Editing a nanobody against a bacterial thioredoxin-like protein

The target was a bacterial protein containing a thioredoxin-like fold. The site was a short helix and its neighboring loops, where hydrophobic side chains lay among polar ones. The effects on binding described here may be plausible, but they and the structures behind them were computed, not measured.

Target sequence: MVEIKILGPGCSKCKVTESQVRRVVSELNRSDISIIKVDKIEEIMKYNIMSTPALVINGIVKSVGRVPSTEQIIHFINEAS

Starting nanobody: QVQLAESGGGLVQAGGSLRLSCAASGRSFTMGMIGWFRQAPGKERDFVAGIILGEGSLYYADSVKGRFTITRDNYKNTLYLQMDSLKPEDTAVYYCKGAFLIIETGEPIDVWGQGTLVTVSS

Structure prediction before any mutation:
């Protein structure tokens, strides 16, 4: 079971990151992956992160302040599996 | 490590203005995100306004849009909340919260201030 949280209040990088993650997950065709968007700044501020977008997988922060590549997203998912 | 101190609270008549300050102090750090929250008596702590400093993006709760403005003083590591057209419903203890990076260690930390009381009388 892989839980992916996408932290972002709606910036352009946040939208691209969400799109990239959803595309990768769709292409993996796995039933054990969930995606949760955290888009309220007050909720994002509860994480110990410096900027958005952020990618948190199974509670572990994997990327902060950038759009991760498709290859990085696949790697993070495989690493969590 | 890093401390936040709020100031500028007080008693003001409805329709009046106040400016709150949130001063960050400590050893070598970078501010990443910082925001204002408030807690009225018997209520939960609610988001008021915030900034993601790397992007410069500003975020405001709907209840304060057009009335409250975030500004900052880069030389003093201080964030301000300009509160105009104050209403009795704005009465609360106002807190700042920030996310910081400790330069020497690369450690991200988050910090709450102690709070400053704002009372708006009708």

Residues were numbered sequentially along each chain, not by an antibody scheme. In the starting model, the binder's CDR1 placed M33 against target I44, M45, I49, M50 and S51, and T30 against M50. Framework residues F37 and F47 covered the target helix at I41, E42 and M45. In CDR2, I52 met target P9, I41 and T52, Y59 met P9, and E55 met C11. In CDR3, K97, L101 and P108 rested on target M45, M50 and N48, respectively. All edits were made to the binder.

Round 1 tried T30→P + G32→R + Y59→H, and the variant was predicted to bind worse than the start. Binder T30 and, marginally, G32 had touched target M50, while Y59 lay on target P9. The variant could not be placed reliably, so its contacts were unknown. A proline and a bulky arginine may have distorted CDR1. The start remained the running best.

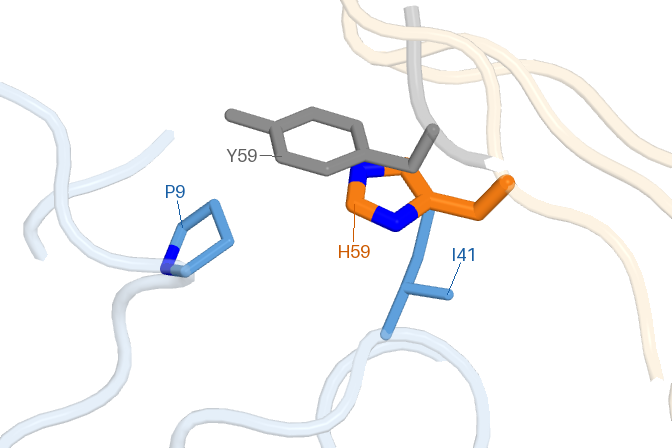
Y59→H near target P9 and I41, with the old side chain gray, the new one orange and target residues blue. The close-ups each come from a single predicted structure, whose polar contacts are dashed; the discussion ignores those that don't recur across predictions.

In round 2, P108→V + D110→S was expected to enhance affinity. Binder P108 had touched target N48 and made a backbone hydrogen bond to it. Valine gave up that bond but extended its contact to the hydrophobic target residues I49 and M50. Binder D110 had only grazed target M45 and N48, whereas serine hydrogen-bonded to N48, whose amide suits a small hydroxyl partner. Either gain could have mattered, and both edits were carried forward.

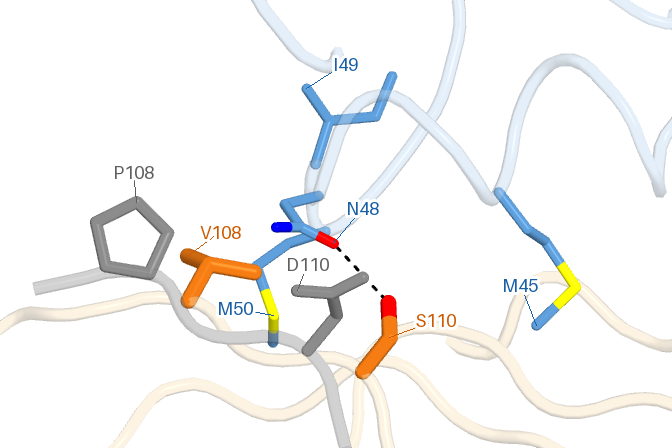
P108→V and D110→S beside target M45, N48, I49 and M50.

With Y59→F + F100→Y + S110→K in round 3, the modelled interface deteriorated sharply. Binder Y59 by then reached target P9 and I41, but phenylalanine kept only P9. Binder Y100 lost the former light touch on target M50, and binder V108 also left M50. The lysine lay along target K46 and Y47, hydrogen-bonding to N48 and the K46 backbone. These additions apparently could not repay the lost hydrophobic contact, and the edits were dropped.

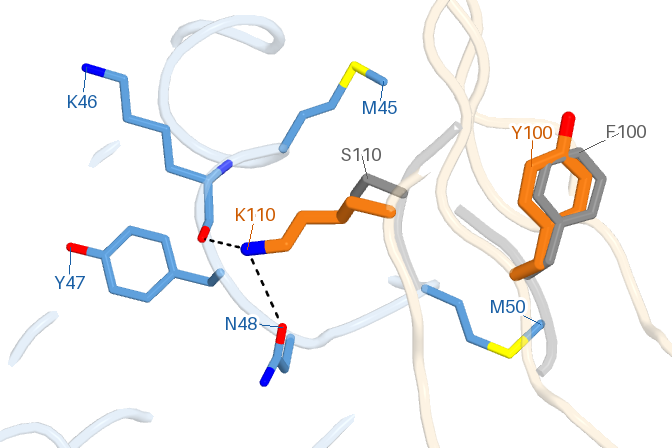
S110→K and F100→Y with target M45, K46, Y47, N48 and M50.

Round 4, G32→L + L101→Q + V108→A, was computed to be strongly unfavorable. All three binder positions had bordered target M50, and V108 also covered target N48 and I49. No dependable arrangement emerged for the variant. A polar glutamine and a short alanine may have offered the methionine too little, or leucine may have crowded it. Nothing was kept.

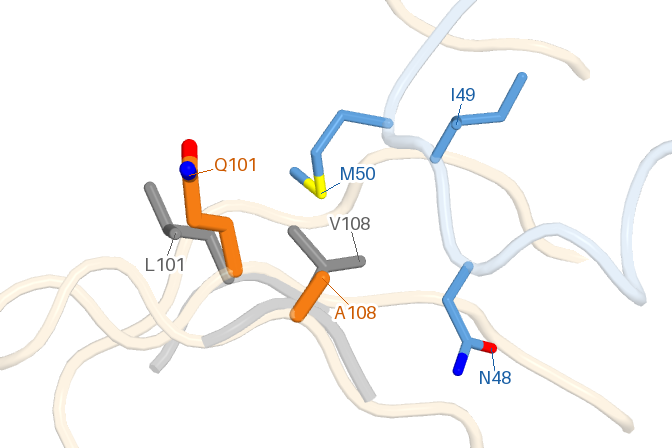
V108→A and L101→Q, overlaid on the earlier design's pose, near target N48, I49 and M50.

Round 5 introduced G35→R + I109→S, and the design was predicted to bind far worse. Binder G35 had sat just within reach of target M45, and I109 had skimmed target N48. The new binding geometry was uncertain, but a long arginine plausibly lacked room against the target helix. The running best stood.

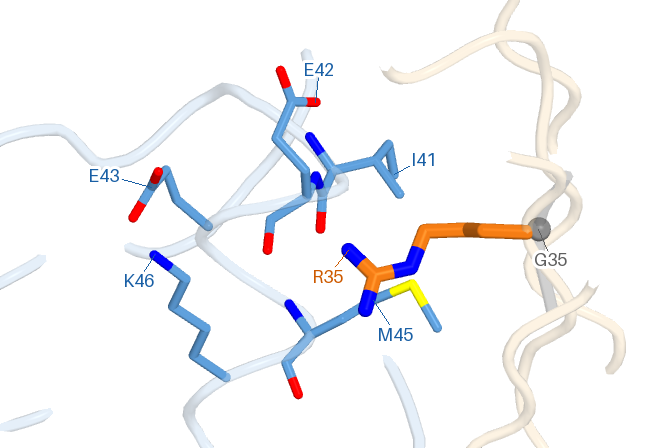
G35→R, superimposed on the earlier design's pose, by target I41, E42, E43, M45 and K46.

In round 6, with I34→M + L101→R, the modelled interface improved. Binder position 34 still only brushed target M45. Arginine took over leucine's contact with target M50, which its aliphatic stem could supply while the charged tip stayed solvated. Nearby, binder M33 gained a backbone-to-backbone hydrogen bond with target M50. This suggested better seating of CDR1, though neither edit could be credited alone. Both entered the running best.

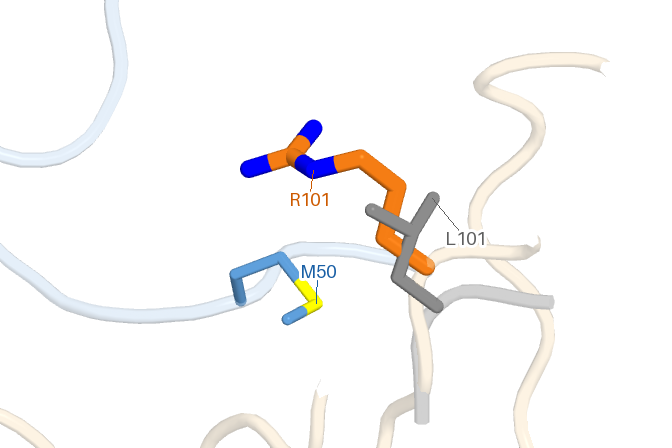
L101→R next to target M50.

Round 7 paired G98→A + R101→I, which was expected to reduce affinity greatly. Binder position 98 lost its faint contact with target M45. Isoleucine still lay against target M50, but binder T30 no longer did. An added methyl group or a branched side chain may have shifted the loops, although these modest contact changes did not fully explain so large an effect. Neither edit was retained.

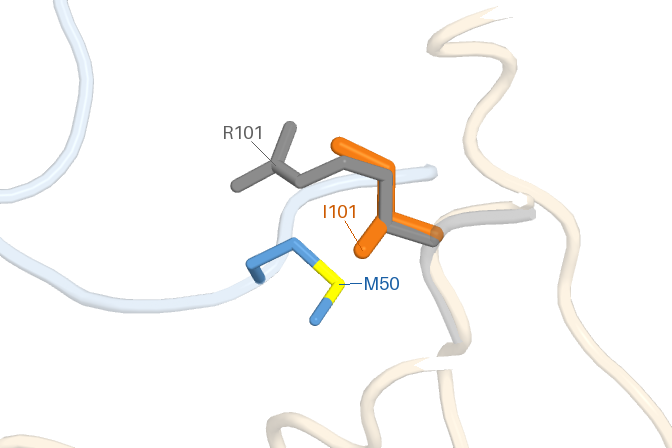
R101→I next to target M50.

Round 8 made T30→I + M33→I + G54→S, and the variant was predicted to bind better. Binder I30 met target M50 with a more hydrophobic side chain. Binder I33 kept target M45, M50 and S51, lost I44 and the backbone bond to M50, and picked up I41 and I49. Where binder G54 had made no lasting contact, serine hydrogen-bonded to target S51. Closer hydrophobic fit and the new polar contact were both plausible causes. All three edits were carried forward.

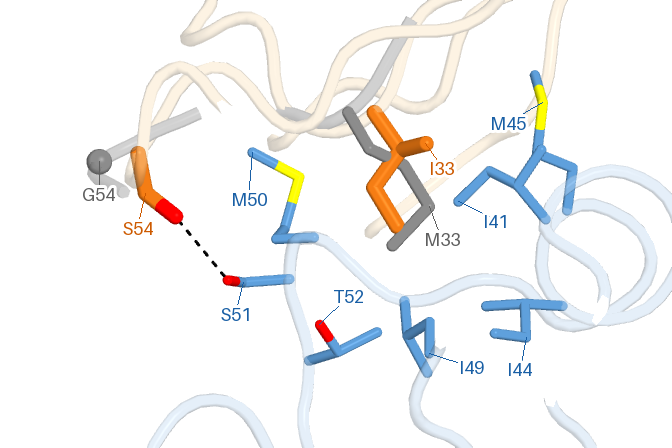
M33→I and G54→S among target I41, I44, M45, I49, M50, S51 and T52.

In round 9, I33→A + I52→L was computed to be highly unfavorable. Binder I33 had filled the center of the site, with I52 alongside on target P9, I41, S51 and T52. The variant had no trustworthy placement. Alanine probably left a hollow, and leucine's different branching may have fitted less well. Both isoleucines stayed.

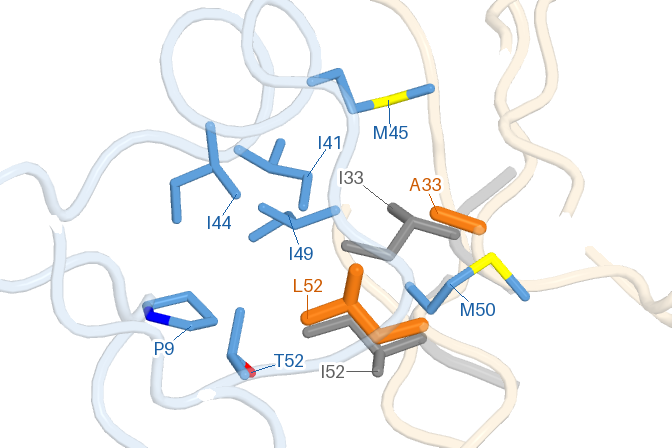
I52→L and I33→A with target P9, I41, I44, M45, I49, M50 and T52.

Round 10 tested I30→L + Y59→W + S110→G, and the modelled interface deteriorated markedly. Tryptophan preserved the contacts with target P9 and I41, but leucine slipped off target M50, and glycine removed the hydrogen bond to target N48. Binder F37, I52 and V108 also lost target E42, T52 and I49, respectively. Such scattered losses suggested that the whole binder had shifted, and the variant was set aside.

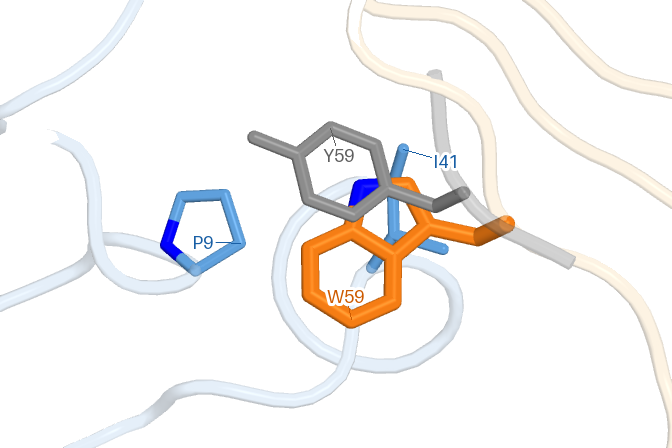
Y59→W beside target P9 and I41.

After M34→F + I52→W + E55→S in round 11, the design was predicted to bind much worse. Binder position 34 stayed marginal, and serine lost glutamate's light contacts with target C11, S51 and T52. Tryptophan traded target P9 for M50, while binder I33 lost target M50 and S51, and binder S54 lost its hydrogen bond. The large ring seemed to displace its own neighbors from the target loop. The edits were discarded.

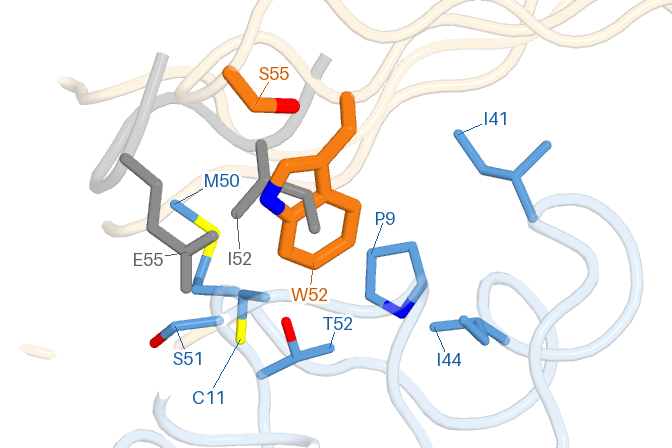
I52→W and E55→S among target P9, C11, I41, I44, M50, S51 and T52.

Round 12, I33→V + V108→Y + S110→I, was expected to reduce affinity substantially. The original binder residues had supplied the central contact, the cover over target N48 to M50, and a hydrogen bond to N48. The new contacts could not be established. Valine may have been too short and tyrosine too large, and isoleucine had no hydroxyl for that bond. The running best was unchanged.

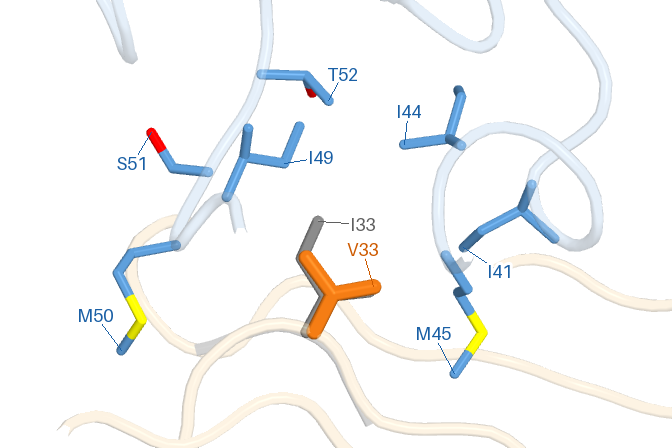
I33→V with target I41, I44, M45, I49, M50, S51 and T52.

In round 13, G35→D + I109→T was computed to be very unfavorable. The replaced binder residues had only skirted target M45 and N48, and the model settled on no clear complex. As in round 5, a charged side chain at position 35 may have been hard to bury. Both rounds also made position 109 polar, however, so the cause stayed unresolved. Neither edit was kept.

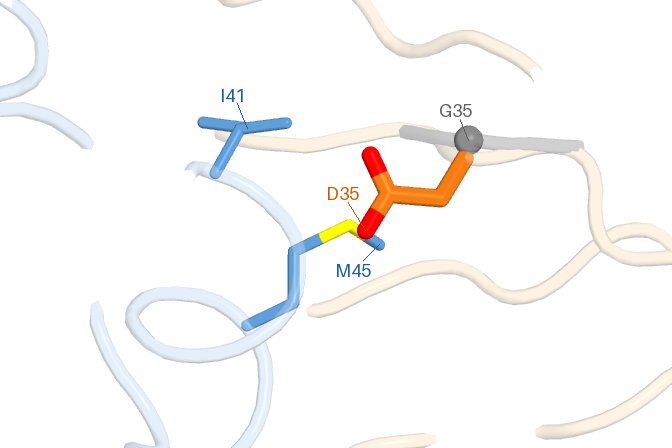
G35→D, laid over the earlier design's pose, near target I41 and M45.

Round 14 tried I30→L + E55→R, and predicted binding was essentially unchanged. Leucine kept only a slight touch on target M50. Arginine, replacing a loosely engaged glutamate, hydrogen-bonded to the backbone of target T52 but brought its positive charge near target K13. The bond may have offset the repulsion and the thinner contact. The running best was retained.

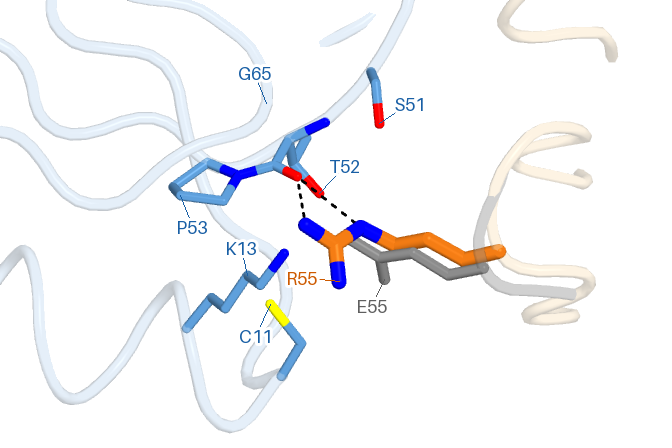
E55→R near target C11, K13, S51, T52, P53 and G65.

With G32→Y + Y59→F + F100→Y in round 15, the variant was predicted to bind far worse. Binder G32 and F100 had lain at the fringe of target M50, and Y59 on target P9 and I41. No reliable complex was available for comparison. The two aromatic swaps had also appeared in round 3, which cast suspicion on them, but tyrosine at 32 could equally have crowded CDR1. All were dropped.

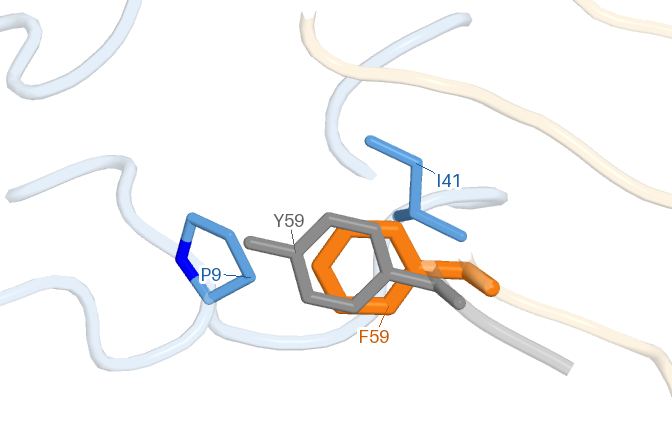
Y59→F beside target P9 and I41.

Round 16 made R101→S + V108→S + I109→T, and the modelled interface deteriorated. Binder S101 still touched target M50, and S108 and T109 each formed a backbone hydrogen bond to target N48. Valine's contacts with target I49 and M50 were gone, however. As in round 3, added hydrogen bonds seemed a poor exchange for hydrophobic cover, and the edits were not kept.

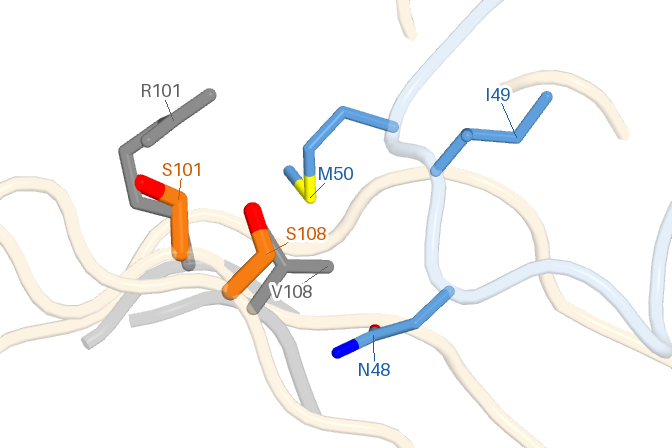
V108→S and R101→S with target N48, I49 and M50.

The overall best was the design from round 8, carrying T30→I + M33→I + I34→M + G54→S + L101→R + P108→V + D110→S. It was predicted to bind far better than the start, with moderate confidence in the modelled interface.

Final nanobody: QVQLAESGGGLVQAGGSLRLSCAASGRSFIMGIMGWFRQAPGKERDFVAGIILSEGSLYYADSVKGRFTITRDNYKNTLYLQMDSLKPEDTAVYYCKGAFRIIETGEVISVWGQGTLVTVSS

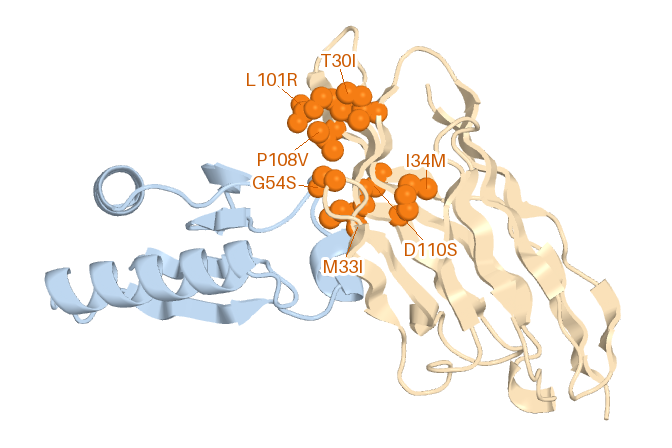
The final complex, with the target pale blue, the binder pale orange and side chains that differ from the start as orange spheres.

For this target, the predictions favored medium-sized, branched hydrophobic side chains on the binder: I33 between the target helix and the I49 to S51 loop, I52 by target P9 and I41, and V108 across target N48 to M50. Binder I30 and R101 flanked target M50, and Y59 covered target P9 and I41. Binder F37, F47 and K97 lay on the helix, with K97 hydrogen-bonded to the backbone of target M45, though these three were never varied. Small hydroxyl side chains at binder positions 54 and 110 suited target S51 and N48.

The predictions disfavored designs that shrank binder position 33, put bulk at 32 or 52, charged 35, made 109 polar, or replaced Y59, V108 or S110. Because edits always came in groups, each preference remained an inference. The broadest pattern was to keep the target's hydrophobic patch covered, especially M50, and to add hydrogen bonds only where that cover survived.